The target was a DUF424 family protein from Candidatus Nanopusillus sp.

Target sequence: MRAYINIYESLQGKIITLCDEELLGRTIKQSDMKYNIGEFYKGELVNLSKVDKEFFEDVSSIHAIGKNVIKRLLDIGIINREDLNKVRYIGDVPILLIFYV

Starting nanobody, numbered sequentially rather than by an antibody scheme: EVQLVESGGGQVETGGSLRLSCQASGSLDRFSRFAWFRQRPGKEREFVATIYRAGYLTTYGSSVKGRFTISRDNAKSTVYLQMNSLKPEDTAVYYCYAKESGRESWGQGTQVTVSS

This is the structural model for those sequences.
């Protein structure tokens, strides 16, 4: 199971994007909503089994799109069951945005 | 507190290569990540590259992607930055950075000068 992972580093923290392999480059639609999964999510293609908790140290926000990346975040304890209430759908594609203060 | 000591800076012509070293005073395995930042003349310090503990994930600033490579040698407690295809805009003081459990450490910096 692979996904695109991108990390935007700064002195103030980091933004991590995760995107299921098959979703990058697609435009997903529901009714009047369109969302293009583009350059913001374009990162390194990695095996999700190697994504662990340490990658998220000092994270400022997590931008996850796809069921596999969201499941991995839950499996490794980065998100909990309450965070699943924040998942939104465009069509059948789940999107989760988490911001830390 | 860890001490980080950079070395390998110097003067090189455009198109040349340099390898920077950052030696840590303890085991690299205690740190979640290491990074290189640089400060160009008259600019704020900016991100260059990061390597995470297991070395599975590296990230690069857009201006250096494809030209620079970050790596580590756990046996020598050393992090490297291989800089290829150097350009005058790469002229800067390069700083090694390490992160451990909310604490960060910086090296003193090493000067890299790329001449036309």
């Amino acid at each position: 199971m692979r996904a695109y992972i991108n990390i935007y580093e700064s002195l103030q923290g980091k933004i991590i994007t995760l995107c299921d392999e098959e979703l990058l480059g697609r435009t997903i639609k529901q009714s009047d909503m369109k969302y293009n999964i583009g350059e913001f999510y374009k990162g390194e293609l990695v095996n999700l089994s190697k994504v662990d908790k340490e990658f998220f140290e000092d994270v400022s926000s997590i931008h996850a799109i796809g069921k596999n990346v969201i499941k991995r975040l839950l499996d490794i304890g980065i998100i909990n069951r309450e965070d699943l209430n924040k998942v939104r759908y465009i069509g059948d594609v789940p999107i989760l945005l988490i911001f830390y203060v | 507190e860890v001490q980080l000591v950079e070395s390998g800076g110097g003067q090189v012509e455009t198109g040349g290569s340099l390898r920077l070293s950052c030696q840590a005073s303890g085991s690299l395995d205690r740190f979640s990540r290491f990074a290189w930042f640089r400060q160009r003349p008259g600019k704020e310090r900016e991100f260059v590259a990061t390597i995470y503990r297991a070395g599975y994930l590296t990230t690069y600033g857009s201006s250096v992607k494809g030209r620079f490579t970050i790596s580590r040698d756990n046996a020598k407690s050393t992090v490297y930055l291989q800089m290829n295809s150097l350009k005058p805009e790469d002229t800067a003081v390069y700083y090694c950075y390490a992160k451990e459990s909310g604490r960060e450490s910086w090296g003193q910096g090493t000067q890299v000068t790329v001449s036309s």

Every structure and every verdict on binding here was computed, not measured.

The first mutant, Y56R/L57E in CDR2, was predicted to impair binding relative to the starting design. Binder Y56 had rested against target K50, and binder L57 against target E44 and F55. The mutant could not be placed reliably on the target, perhaps because each replacement brought a charge up to one of the same sign.

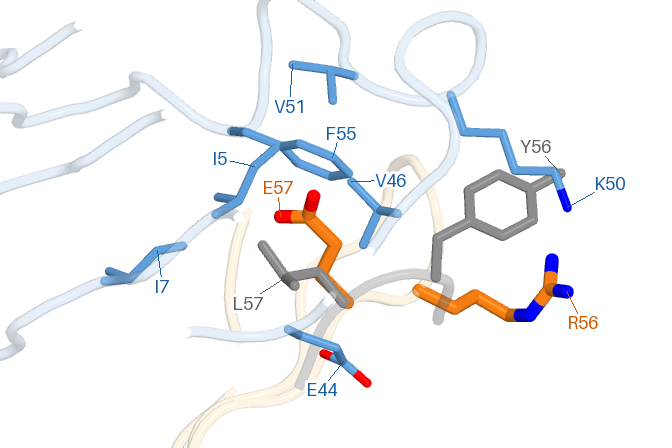
Y56R/L57E is overlaid on the earlier pose near target E44, K50 and F55, with old side chains gray, new ones orange and target residues blue. Here and below, any dashes link polar atoms that lie close in one sampled model; only those that persist from model to model count as bonds in the text.

Y52F, also in CDR2, was expected to give a weaker binder. The tyrosine had lain against target I7 and F55 while hydrogen bonding to target E9 and K14. Phenylalanine kept the ring but yielded no dependable model of the complex, which suggested that the hydroxyl mattered at this partly polar site.

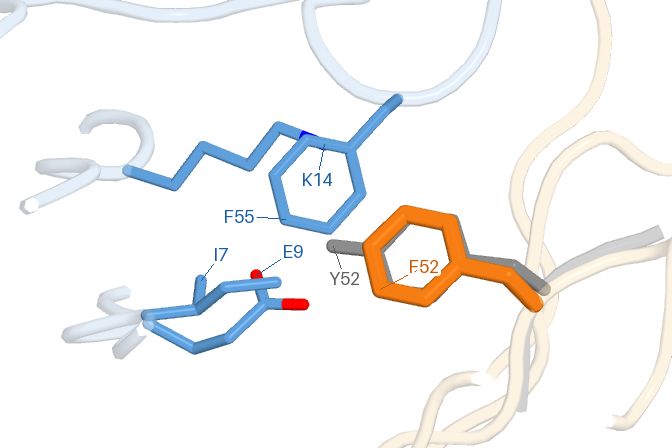
Y52F is shown with target I7, E9, K14 and F55.

S32T/Y52G/S101L was predicted to impair binding. Binder S32 in CDR1 had hydrogen bonded to target E57, which binder S101 in CDR3 only grazed. No convincing arrangement emerged. Removing the whole Y52 side chain was a plausible cause, though the replacements were not separated.

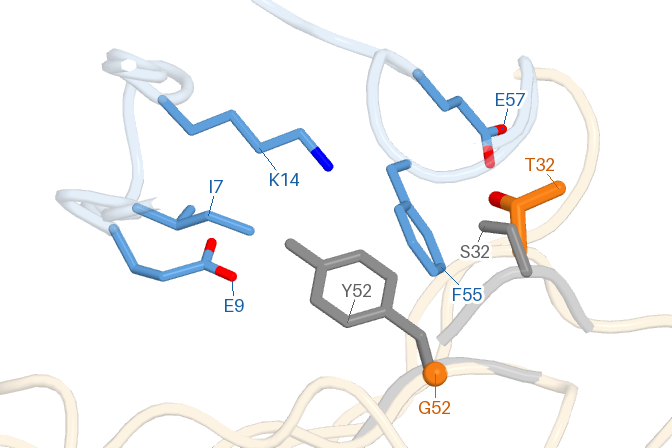
Y52G and S32T are superimposed on the earlier pose beside target I7, E9, K14, F55 and E57.

A weaker binder was also expected from S32T/Y52W/L57F. It enlarged binder Y52 and L57, which had both touched target F55, and its placement was uncertain. The bigger rings may have crowded that patch.

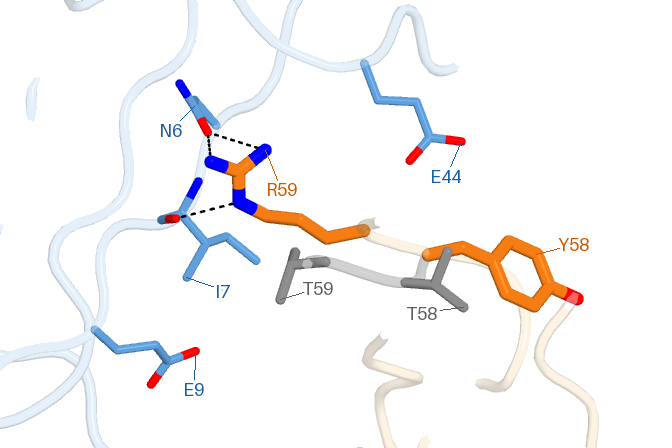
Y52W and L57F appear with target I7, E9, K14, E44 and F55 among their neighbours.

For T58Y/T59R in CDR2, the prediction was impaired binding. Binder T58 had scarcely reached target E44, while binder T59 sat against target I7. A charged arginine might have suited that nonpolar neighbour poorly, but there was no reliable structure to check this against.

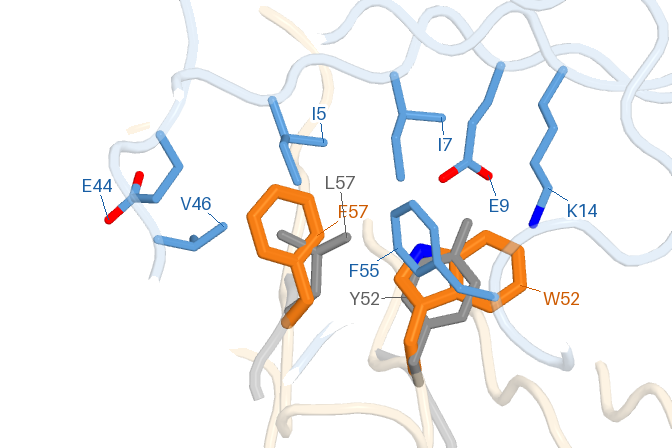
T58Y/T59R is shown with target N6, I7, E9 and E44.

S32D/G102A was expected to bind more weakly, leaving the starting design as the current lead. Binder S32 had hydrogen bonded to target E57, and binder G102 in CDR3 had brushed the same residue. The new contacts could not be established, although repulsion between aspartate and that glutamate was a reasonable guess.

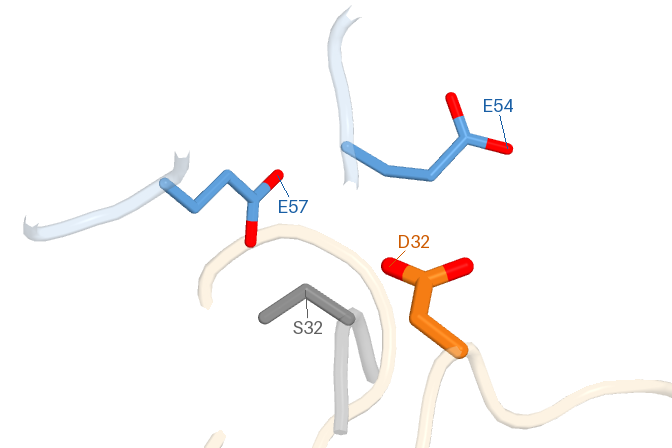
S32D is drawn beside target E54 and E57.

T50V/T59Y in CDR2 was predicted to improve binding greatly and became the current lead. Binder T50 had hydrogen bonded to target E9, which valine hardly touched, and binder R33 now formed a salt bridge to that glutamate. Where T59 had met only target I7, Y59 spread across target I5, N6, I7 and E44 and hydrogen bonded to the I5 backbone. Binder L57 shifted from target E44 to V46. Broader coverage of the target's strands probably helped, but neither replacement could be credited alone.

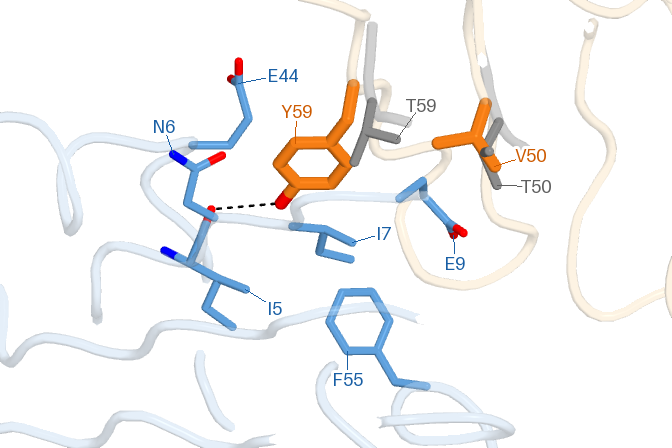
T50V/T59Y is shown with target I5, N6, I7, E9, E44 and F55.

Made on that lead, R33E/Y59W was expected to be a weaker binder. R33 in the binder's CDR1 had formed salt bridges with target E9, E57 and D58, despite lying near target K14. Glutamate paired with K14 but faced the like charge of E9. Binder W59 kept the backbone hydrogen bond and traded target N6 for F55, which binder L57 let go. Elsewhere, binder K65 paired with target E44, and binder E104 came close to the similarly charged target D58. The charge reversal seemed the likelier culprit, though it was not tried alone.

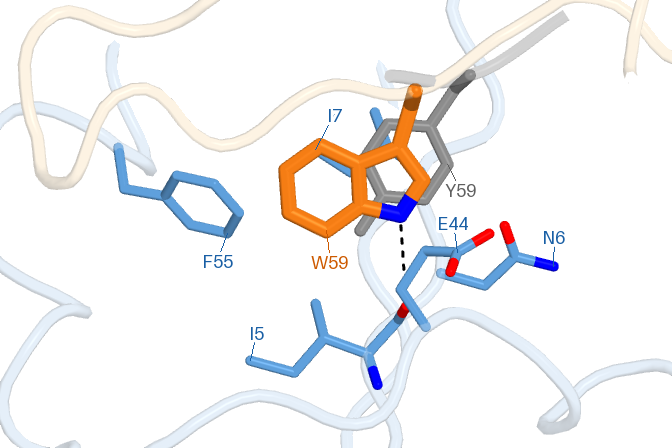
Y59W appears with target I5, N6, I7, E44 and F55.

R53Q/G102I was predicted to impair binding. Binder R53 in CDR2 had made a salt bridge with target E54, and the backbone of binder G102 had hydrogen bonded to target E57. Neither new residue held a lasting contact. Glutamine lacked the charge, and isoleucine may have restricted a loop shape that glycine allowed.

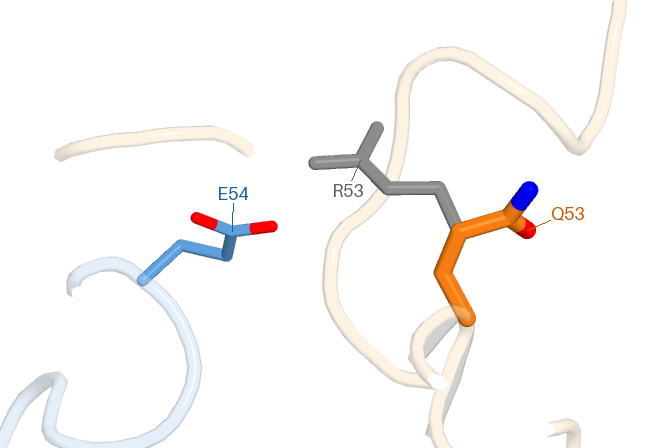
R53Q is drawn with target E54.

With K99E/S101D in CDR3, a much weaker binder was expected. Binder K99 had leaned on target E57 and paired with target D58, while binder S101 lay at the edge of E57. The complex could not be modelled with confidence, plausibly because the new carboxylates repelled this acidic loop.

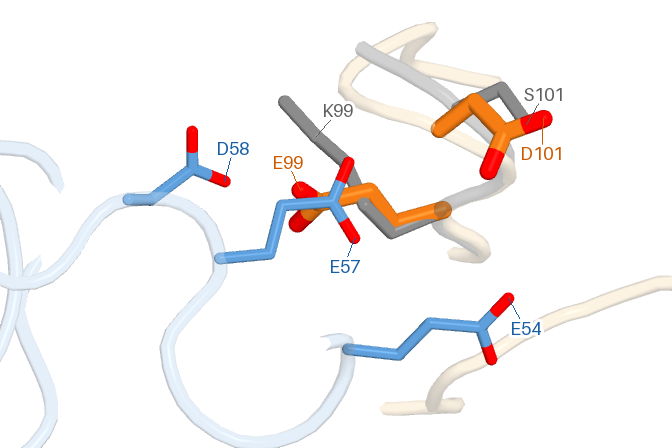
K99E/S101D is overlaid on the earlier pose near target E54, E57 and D58.

R33Y was predicted to impair binding severely. Tyrosine could not reproduce the arginine's salt bridges to target E9, E57 and D58, and no trustworthy pose was found. Together with the R33E mutant, this pointed to a need for positive charge here, even with target K14 nearby.

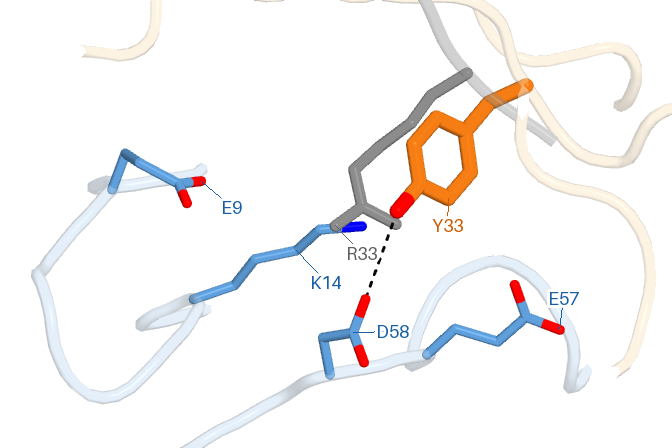
R33Y is shown among target E9, K14, E57 and D58.

S32T/A54T/Y59F was expected to be a stronger binder, and all its replacements were carried forward. Binder T32 kept the hydrogen bond to target E57 and added close contact with target E54 and E57. In CDR2, A54 had only skimmed target K50 and F55, whereas threonine touched and hydrogen bonded to target D52. Binder F59 gave up the bond to the target I5 backbone and the contact with N6, but reached target F55, a natural partner for a nonpolar ring. Binder Y52 lost its bond to target E9. Collectively, the gains apparently outweighed the lost hydrogen bonds.

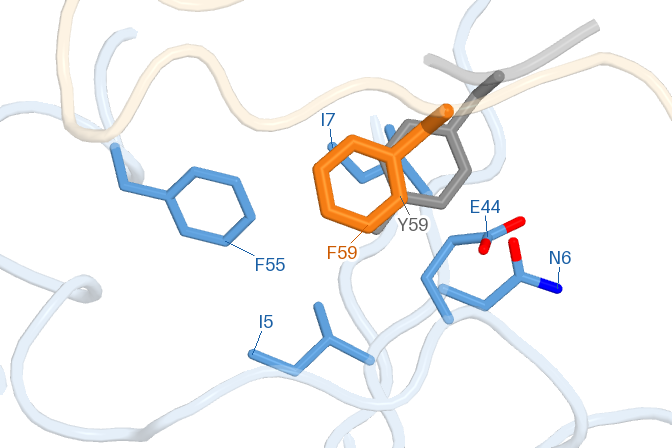
Y59F is drawn with target I5, N6, I7, E44 and F55.

G55L/K99R was predicted to improve binding and took over as the current lead. Binder G55 in CDR2 had hardly met target K50, but leucine settled against target V46 and K50. Binder R99 kept the salt bridge to target D58 without lysine's packing against E57. Binder Y52 regained its bond to target E9, and binder L57 its contact with target E44. Meanwhile, binder F59 moved from target I5 to N6, and binder T54 stopped pressing on target D52. The leucine's added nonpolar surface offered one explanation, although arginine may also have contributed.

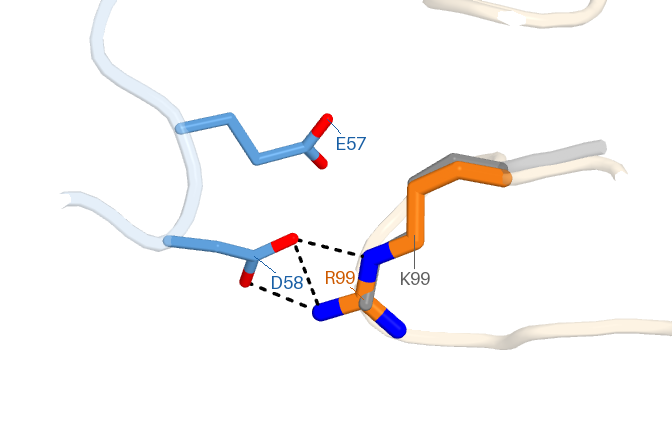
K99R appears beside target E57 and D58.

V50F/R99E was expected to be a far weaker binder. In the current lead, binder V50 rested on target E9 and binder R99 paired with target D58. The mutant had no well-defined placement. Charge repulsion would have fitted the earlier K99E mutant, but the bulky ring at position 50 could also have interfered.

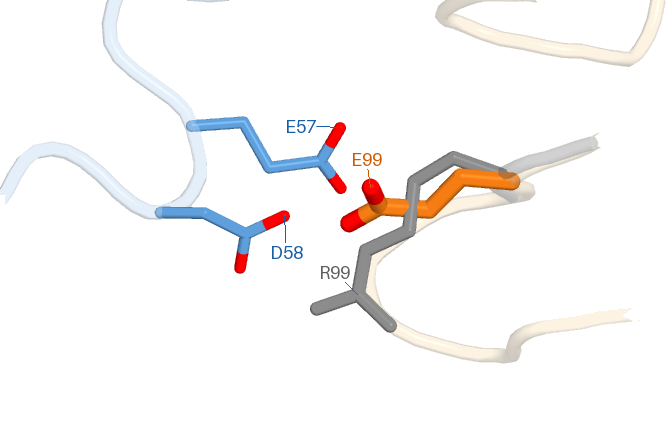
R99E is superimposed on the earlier pose next to target E57 and D58.

V50G was predicted to improve binding and was kept. Glycine gave up valine's contact with target E9 and made no stable one of its own. Binder T54 again rested on target D52, and the binder G102 backbone bonded to target E57. However, binder R33 lost its salt bridge to E57, and binder F59 left target E44. These exchanges did not clearly explain the gain, though less bulk beside the charged E9 may have eased the fit.

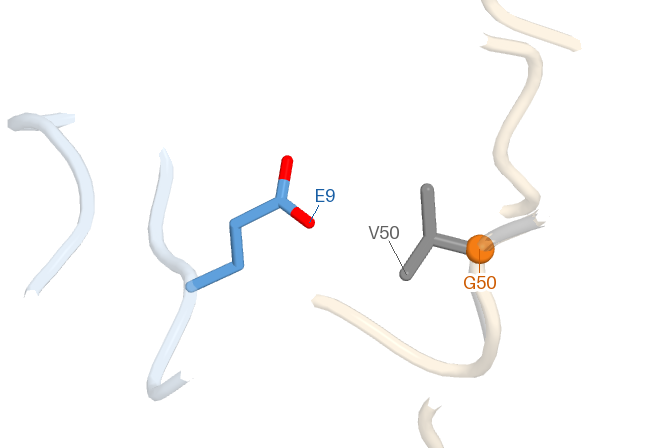
V50G is shown with target E9.

F59Y/E100R was expected to give a weaker binder. Binder F59 had contacted target N6, I7 and F55; tyrosine kept only I7 of these and hydrogen bonded to target E9. Binder Y52 exchanged its own bond to E9 for one to the target F55 backbone. Binder T32 and T54 gained contacts with target E54, while T54 eased off target D52 and binder L57 left target V46. In CDR3, E100 had grazed target E57, and arginine found no steady partner. The new hydroxyl may have competed with Y52 for E9, but its effect was not isolated.

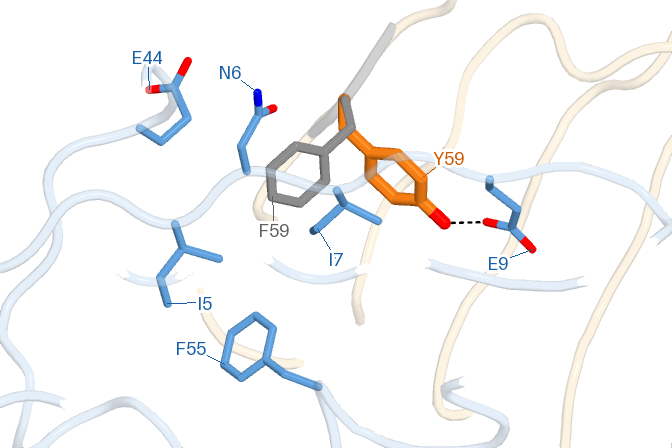
F59Y is drawn with target I5, N6, I7, E9, E44 and F55.

The best design overall carried S32T/T50G/A54T/G55L/T59F/K99R. Its interface was modelled with confidence, and it was expected to be a much stronger binder than the starting nanobody.

Final sequence: EVQLVESGGGQVETGGSLRLSCQASGSLDRFTRFAWFRQRPGKEREFVAGIYRTLYLTFYGSSVKGRFTISRDNAKSTVYLQMNSLKPEDTAVYYCYARESGRESWGQGTQVTVSS

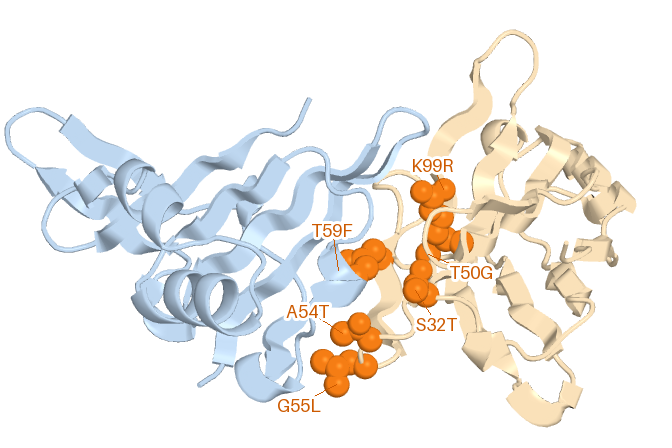
The whole final complex is shown with the target pale blue, the binder pale orange and the side chains that differ from the start as orange spheres.

The predictions favored a binder that met this target's acidic residues with positive charge: R33 for target E9 and D58, R53 for target E54, and arginine or lysine at 99 for D58. Small hydroxyl-bearing side chains at binder 32 and 54 supplied hydrogen bonds to target E57 and D52. Binder Y52 appeared to need both its ring and its hydroxyl. An aromatic residue at 59, phenylalanine in the best design, joined leucines at 55 and 57 in covering target I7, V46 and F55, while framework F37, R45 and W106 lay against target L11. At binder position 50, glycine was preferred to valine.

The clearest things to avoid were losing the charge of R33 or the hydroxyl of Y52. On the less direct evidence of combined replacements, the predictions also disfavored acidic side chains at binder 32, 33, 57, 99 and 101, loss of the charge at 53, and added bulk at 50, 52 or 102.